# Editing an antibody Fv against Burkholderia citramalate synthase

Target, Burkholderia citramalate synthase (possibly a single domain): MDDEVCTTHTHVARPRVMQTTSERYRGIVHLHRIGEDPGTSEQYDTEGDFASDVEARDAARTLARRLLEEQIQGHEKAQGID

Starting Fv: VH: QVQLQESGPGLVKPSETLSLTCTVSGGSVSNSKYSWGWIRQPPGKGLEWIGSIYSSGITDYNPSLKSRVTISVDTSKNQFSLKMNSMTAADTAVYYCARDNPLNPWPGVILRTNAFGYWGQGTLVTVSS VL: QSALTQPPSVSGAPGQRVAISCTGSSANIGAGHKVHWYQQLPRTAPKLLIYGNDKRLSGVPDRFSGSQSGTSASLVITGLQPEDEADYFCQSRDSSLGALVFGTGTKVTVL

The predicted pose of the binder on its target:
């Protein structure tokens, strides 16, 4: 499971699930640029948690595809969190 | 707005354990968007990251200090804490608690950064007999 | 020794441009780790200015800009003002140390 990878010609995204409480799960994605050390990955989380790891995995996969699609313009145009 | 305030003793004897607490107001230590860190600064010198704790309970410690550091969260008091064993004069510093600075690249998505956006005012800890 | 090295001081007259270098290595900036910049006024906590190499935090004047190239980063202040007199620190992650690391600090003096 931890070997799931989505790749474009510029980036690698690794969708994962993180357990946040005994009964809650969060989708996360580790994203790094091709040619950089995977240890430099930026972590993106879904804002909400899910009741099942299956839902969290589906959300993480969706987030990974979106991140890869948005790399031309997207993730660096971020709003501050208040 | 979120505010952080350090509390604890300003004087610690050599070999004793430092115990500091950061009280969070205007936000929650259990909020899954954030992680919480401790950073120190010897008088007139640079900054050193001690460690951070994430909303999941996972800790990340500076390996140079890891053997004597414990960071923890008390959700009932909305606090997180630092314990550092075996203090020496070299540990004299201003100690800061801080919250990271996550971003929203679009609604419902959090980008985690290693930056610290909110800091307490700092508390001087002197290690002296 | 420090993983991120900065000049101890820089100075400029009001209205001038100053640049602060942050020199790293292949284990930190050169590996692709992002650089953040902090301003520390005397006897106060650091304040985040720039994150992710070049992104200004909301409320930070646009005369502050950051950049990264190779193993180094730079903070530039244009139109220097008296209130910019402070210490400035870069920050990144170092893979070989396994730690967040701060630069050695630069005192900016406004003449």
């Amino acid at each position: 499971m931890d070997d799931e990878v989505c790749t474009t010609h510029t980036h690698v995204a690794r969708p994962r699930v993180m357990q946040t409480t005994s009964e809650r799960y969060r989708g996360i994605v580790h994203l790094h640029r091709i040619g950089e050390d995977p240890g430099t990955s930026e972590q993106y989380d879904t804002e909400g948690d899910f009741a099942s790891d299956v839902e969290a995995r589906d959300a993480a996969r969706t987030l990974a595809r979106r991140l890869l699609e948005e790399q031309i313009q997207g993730h660096e145009k971020a709003q501050g969190i208040d | 707005q979120v505010q952080l305030q350090e509390s604890g003793p300003g004087l610690v004897k050599p070999s004793e354990t430092l115990s500091l607490t950061c009280t969070v107001s205007g936000g929650s230590v259990s909020n899954s968007k954030y992680s919480w860190g401790w950073i120190r600064q010897p008088p007139g010198k640079g900054l050193e990251w001690i460690g951070s704790i994430y909303s999941s309970g996972i800790t990340d410690y500076n390996p140079s200090l890891k053997s004597r550091v414990t960071i923890s969260v008390d959700t009932s008091k909305n606090q997180f804490s630092l314990k550092m064993n075996s203090m020496t004069a070299a540990d004299t510093a201003v100690y800061y608690c801080a919250r990271d600075n996550p971003l929203n690249p679009w609604p419902g998505v959090i980008l985690r950064t290693n930056a610290f956006g909110y800091w307490g005012q700092g508390t001087l800890v002197t290690v002296s007999s | 020794q420090s993983a991120l090295t900065q000049p101890p001081s820089v100075s400029g007259a009001p209205g001038q441009r100053v640049a602060i270098s942050c020199t790293g290595s292949s284990a930190n900036i050169g590996a692709g780790h992002k650089v953040h910049w902090y301003q520390q006024l005397p006897r106060t906590a650091p304040k985040l200015l720039i994150y992710g190499n070049d992104k200004r935090l909301s409320g930070v004047p646009d005369r502050f800009s950051g950049s990264q190239s190779g193993t180094s980063a730079s903070l530039v202040i244009t139109g220097l003002q008296p209130e910019d007199e402070a210490d400035y620190f870069c920050q990144s992650r170092d893979s070989s140390l396994g730690a967040l690391v701060f630069g050695t600090g630069t005192k900016v003096t406004v003449l």

The starting site comprises a target strand (Glu42 to Thr46), adjacent Glu47, nearby Arg26, a helix face (Leu63, Arg66, Leu67, Glu70) and loop residue Thr40. CDR-H3 pairs with the strand and lies against the helix, flanked by CDR-H1 and CDR-L1.

Antibody residues are labelled VH or VL and numbered sequentially along each chain; unlabelled residues are the target's. All structures and binding changes here are computational predictions, not observations. Each step is compared with the running best, initially the starting Fv.

## CDR-H3 and CDR-L1

VH R112H with VL G32A ranks worse. In CDR-H3, VH Arg112 pairs its backbone with Gln43 and forms a salt bridge to Asp45, despite lying near the like-charged Arg26. VL Gly32, in CDR-L1, only grazes Glu36 and Thr40. The variant cannot be placed reliably, but the shorter, mostly neutral histidine plausibly forfeits the salt bridge.

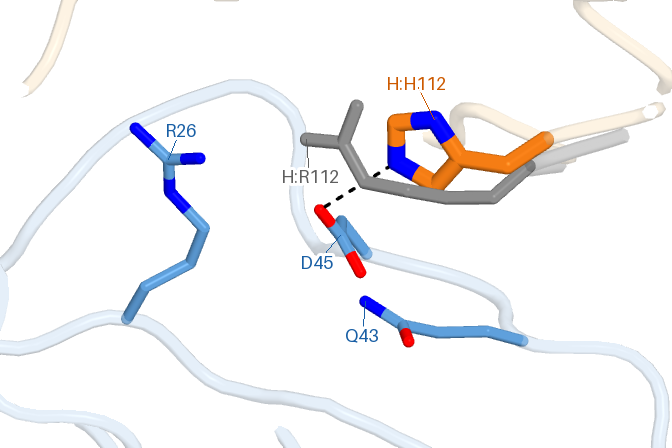
VH R112H beside Arg26, Gln43 and Asp45, with the old side chain gray, the new one orange and target residues blue. Here and below, any dashes link polar atoms that lie close in one sampled model; only those that persist from model to model count as bonds in the text.

VL H33N leaves the ranking about the same and is not kept. This CDR-L1 histidine rests on Thr40, whereas asparagine finds no lasting partner. The pose shifts and VH Ile58 meets Met18, so the Thr40 contact appears dispensable or replaceable.

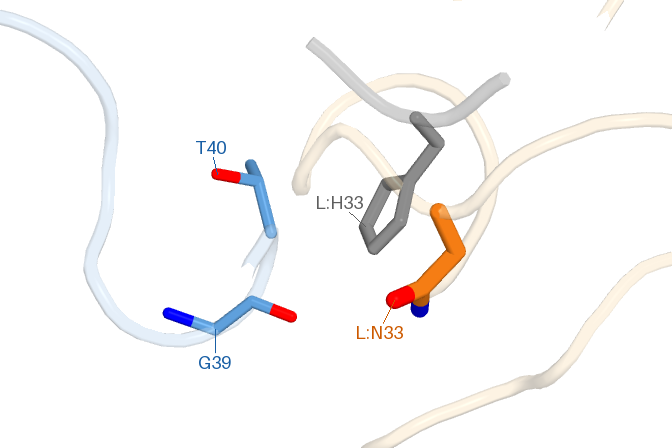
VL H33N near Gly39 and Thr40.

Together, VH P105D and VH G108I rank far worse. In CDR-H3, VH Pro105 lies against Tyr44, and the backbone of VH Gly108 hydrogen-bonds to Glu47. No trustworthy pose emerges. Aspartate may suit this acidic surface poorly, or branched isoleucine may strain the loop.

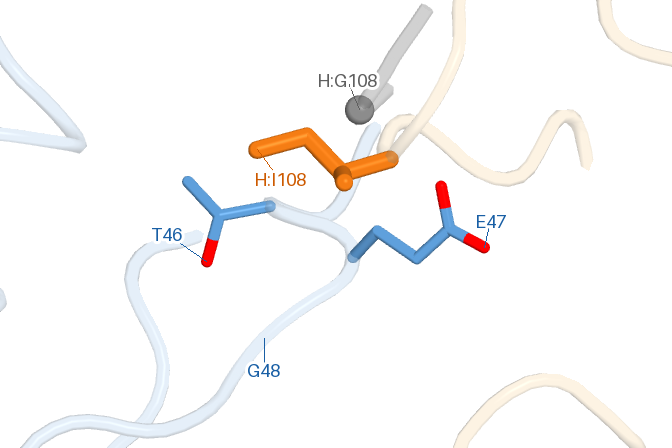
VH G108I, laid onto the earlier pose, by Thr46, Glu47 and Gly48.

The CDR-H3 combination VH I110V, R112N and Y118D also ranks far worse. VH Ile110 pairs its backbone with Asp45 and leans on Glu47, while VH Tyr118 has no regular target contact. The new pose is uncertain. Losing the charge of VH Arg112 is one possible cause among these edits.

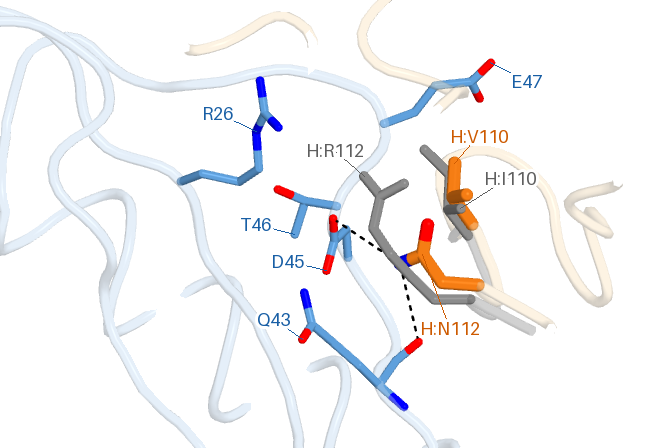
VH R112N and I110V with Arg26, Gln43, Asp45, Thr46 and Glu47.

## CDR-H2, CDR-H1 and the margins of the strand

With VH S56G the ranking is essentially unchanged, and the edit is dropped. Serine and glycine both just brush Thr20 from CDR-H2, suggesting that the hydroxyl contributes little.

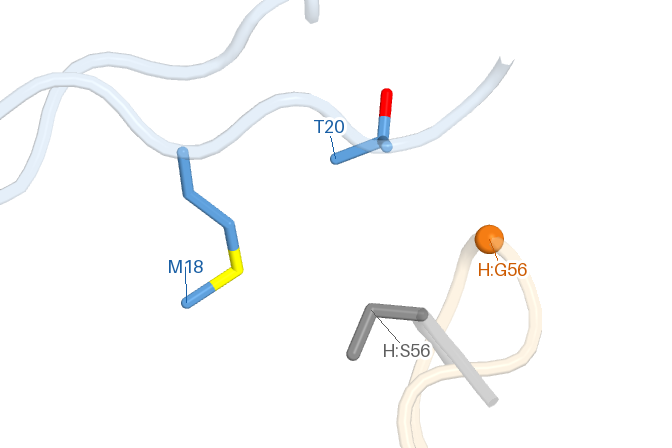
VH S56G near Met18 and Thr20.

VH L111S with VL G32P ranks worse. VH Leu111, in CDR-H3, covers Glu42 and Tyr44, and serine is probably too small to do so. Proline could also distort CDR-L1. Without a dependable pose, the cause stays open.

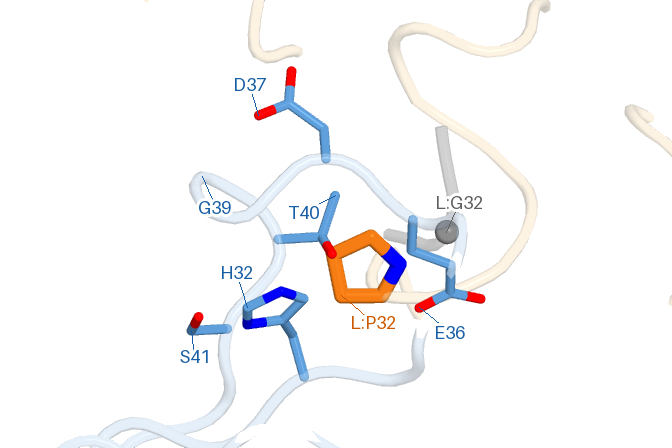
VL G32P, laid onto the earlier pose, near His32, Glu36, Asp37, Gly39, Thr40 and Ser41.

VL G32N ranks level with the running best and is not retained. Unlike glycine, asparagine sits against Glu36 and hydrogen-bonds to it, while VH Ser56 and VH Ile58 settle onto Thr20 and Met18. An exposed hydrogen bond may barely repay the water it displaces.

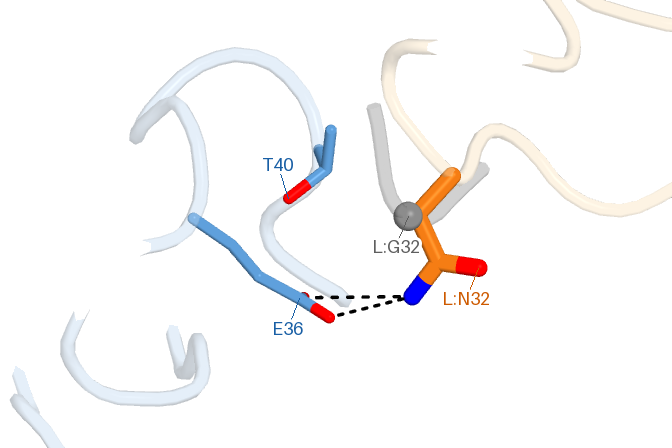
VL G32N with Glu36 and Thr40.

VH S32G likewise makes no real difference and is set aside. The CDR-H1 serine hydrogen-bonds to Arg26, and glycine does so through its backbone, so the side chain seems unnecessary. The same contacts with Thr20 and Met18 appear.

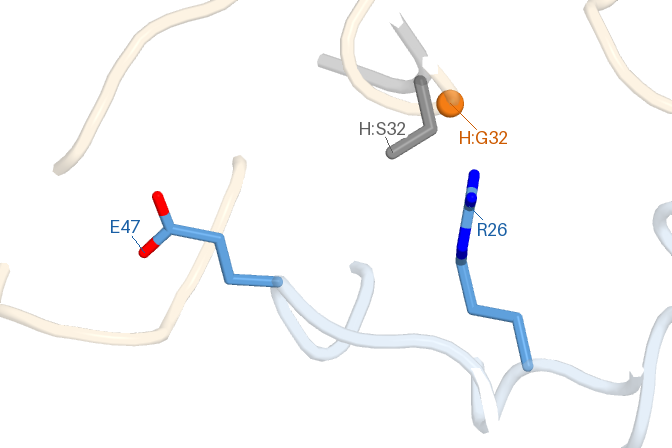
VH S32G near Arg26 and Glu47.

## The helix face

VH W106G, combined with VL A31I and H33T, ranks worse. VH Trp106 extends from CDR-H3 across Arg66, Leu67 and Glu70. In CDR-L1, VL Ala31 skims Glu36, Asp37 and Thr40, and VL His33 lies on Thr40. The variant's position is unresolved. Removing the broad indole from the helix is a likely cost, though it is not tested alone.

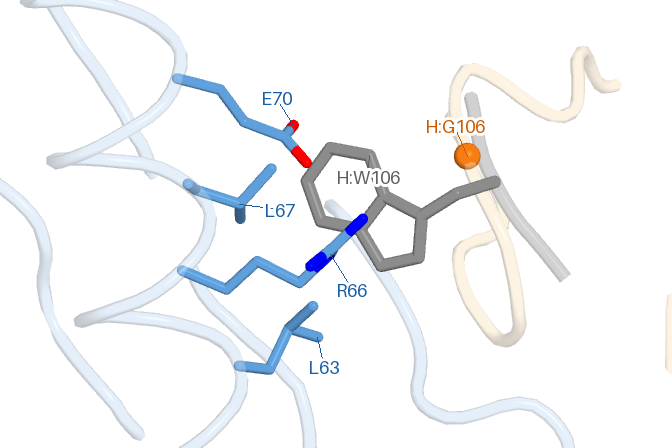
VH W106G against Leu63, Arg66, Leu67 and Glu70.

## Around Arg26, Glu36 and Glu47

VH K33N with VH S55Y ranks better and becomes the running best. In CDR-H1, lysine has no stable partner, whereas asparagine hydrogen-bonds to Arg26 and touches Ile81 in the target's C-terminal tail. In CDR-H2, serine scarcely reaches Arg26, but tyrosine lies on Met18 and hydrogen-bonds to Gln43 and Asp45.

The tail also meets CDR-H3, where VH Pro102 pairs its backbone with Ile81 and VH Leu103 contacts Gln79. Removing a positive charge near Arg26 and adding a ring with a far-reaching hydroxyl may both help; their shares cannot be separated.

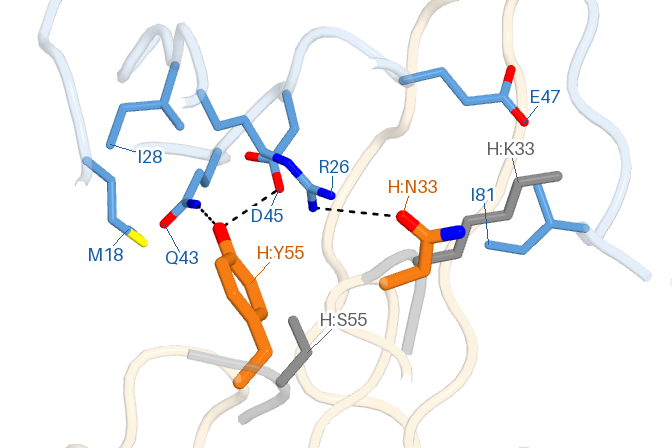
VH S55Y and K33N among Met18, Arg26, Ile28, Gln43, Asp45, Glu47 and Ile81.

VL G32D ranks worse. Where glycine hardly touches Glu36, aspartate presses a like charge against it, and an added contact between VH Tyr55 and Thr20 does not compensate. Since the similarly sized asparagine is tolerated, repulsion is the likely cause.

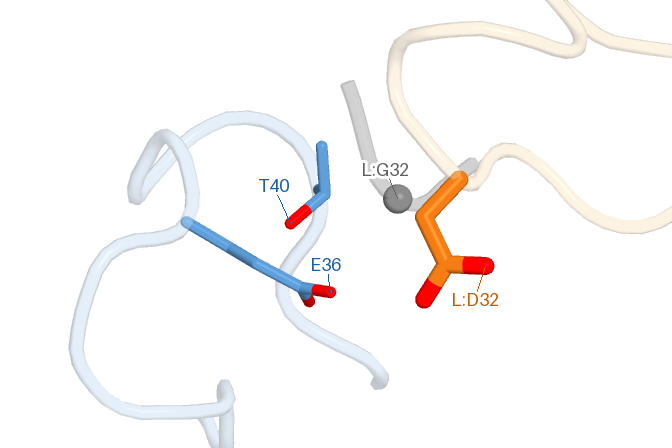
VL G32D with Glu36 and Thr40.

VH N104R ranks better and is carried forward. Arginine preserves this CDR-H3 position's backbone pairing with Gln79 and its contact with Ile81, and adds a salt bridge to Glu47. Because the edit stands alone, the gain belongs to it, probably through that charge pair.

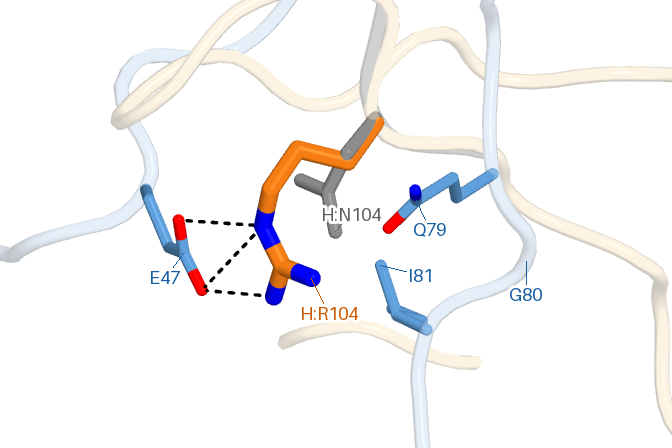
VH N104R with Glu47, Gln79, Gly80 and Ile81.

## CDR-H3 between the tail and the strand

VH L103E, T113L and A115L, all in CDR-H3, together rank far worse. VH Leu103 rests on Ala78 and Gln79, but glutamate contacts Ile81 instead. The new leucines, at positions previously out of contact, only graze Ile81. That residue leaves VH Asn33, VH Tyr34 and VH Pro102 for VH Asn101, VL Tyr51 and VL Leu57, suggesting that the tail is displaced into a poorer seat.

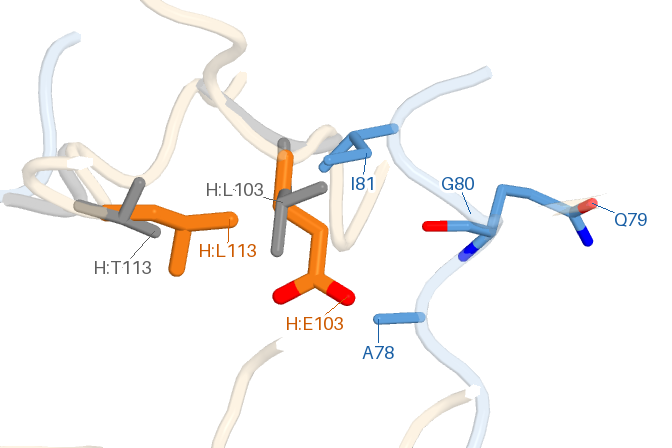
VH L103E and T113L near Ala78, Gln79, Gly80 and Ile81.

On its own, VH I110Y ranks far worse. Tyrosine keeps isoleucine's backbone pairing with Asp45 and its contacts with Glu47 and Ile81. However, VH Arg104 loses its salt bridge to Glu47, and VH Asn33 loses Ile81. The larger ring seems to crowd its neighbors.

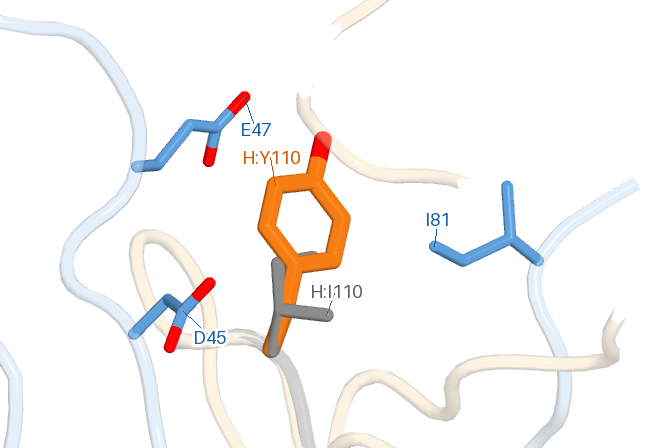
VH I110Y with Asp45, Glu47 and Ile81.

VH R104Q, I110L and L111M as a set rank far worse. Backbone pairing with Gln79 and Asp45 survives, but glutamine cannot form the Glu47 salt bridge, leucine no longer touches Glu47, and methionine holds Tyr44 without Glu42. VH Arg112 also sits less closely on Asp45. The loop apparently needs its side chains to engage these acids, though no single edit can be blamed.

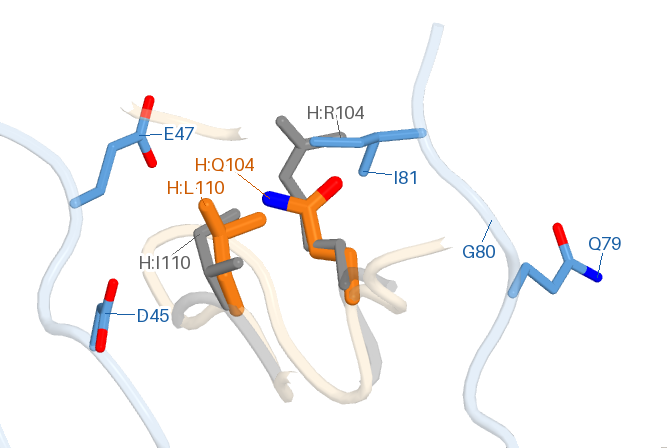
VH R104Q and I110L with Asp45, Glu47, Gln79, Gly80 and Ile81.

VH G57E, G108Q and L111K together rank better and are kept. VH position 57, in CDR-H2, has no persistent target contact before or after. VH Gln108 retains the backbone-to-backbone bond with Glu47 but loses glycine's other hydrogen bond to it. VH Lys111 still lies on Tyr44 and turns leucine's simple contact with Glu42 into a salt bridge.

Nearby, VH Asn33 gains a hydrogen bond to Glu47, while VH Ser32 loses one to Arg26 and VH Arg112 eases away from Asp45 without losing its salt bridge. Lysine, with a hydrocarbon stem for the ring and a charge for the acid, offers a plausible explanation, but it is not isolated.

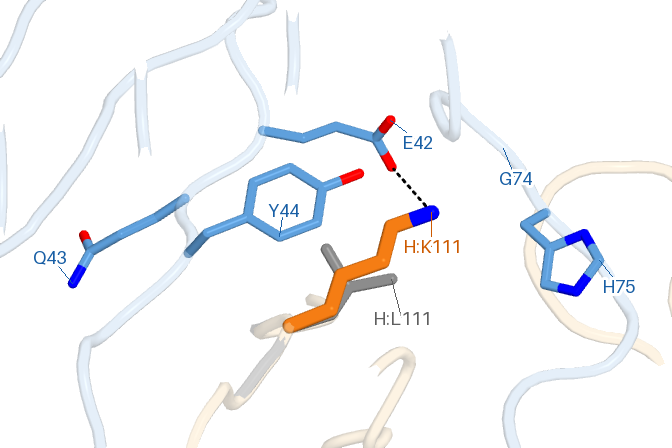
VH L111K with Glu42, Gln43, Tyr44, Gly74 and His75.

## The overall best design

This design carries VH K33N, S55Y, G57E, N104R, G108Q and L111K, with VL unchanged. It ranks far better than the start, and its interface is predicted with confidence.

Final Fv: VH: QVQLQESGPGLVKPSETLSLTCTVSGGSVSNSNYSWGWIRQPPGKGLEWIGSIYYSEITDYNPSLKSRVTISVDTSKNQFSLKMNSMTAADTAVYYCARDNPLRPWPQVIKRTNAFGYWGQGTLVTVSS VL: QSALTQPPSVSGAPGQRVAISCTGSSANIGAGHKVHWYQQLPRTAPKLLIYGNDKRLSGVPDRFSGSQSGTSASLVITGLQPEDEADYFCQSRDSSLGALVFGTGTKVTVL

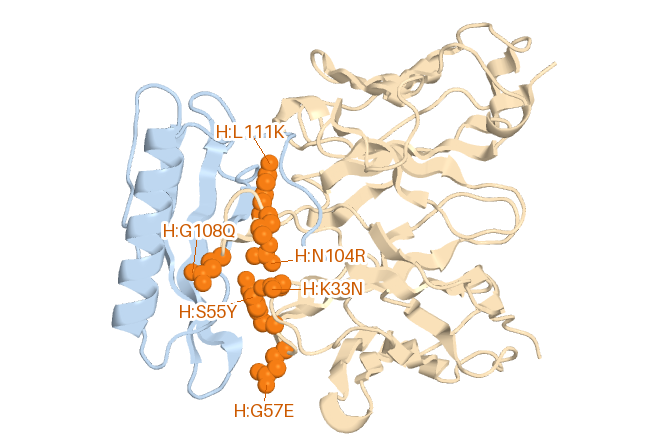
The final complex, with the target pale blue, the Fv pale orange and side chains that differ from the start as orange spheres.

## What the target wants from a binder

The predictions favor a CDR-H3 that pairs its backbone with Gln43, Asp45 and Glu47 on one side and with Gln79 and Ile81 on the other. Long, positive side chains meet the surrounding acids: VH Lys111 at Glu42, VH Arg112 at Asp45, VH Arg104 at Glu47 and VH Arg99 at Asp82. Of these, only VH Arg104 is supported by a single edit.

The higher-ranking designs keep nonpolar contacts from VH Trp106 on the helix, VH Pro105 on Tyr44, VH Val109 on Leu63 and VH Leu103 on the tail, with isoleucine at VH 110. Near Arg26, they pair a small, neutral, polar residue at VH 33 with tyrosine at VH 55.

The predictions disfavor a bulky ring at VH 110, an acid facing Glu36, and combinations that remove the salt bridges, strip the helix contact or displace Ile81. Modest neutral edits at VH 32, VH 56, VL 32 and VL 33, made singly, leave predicted binding about the same.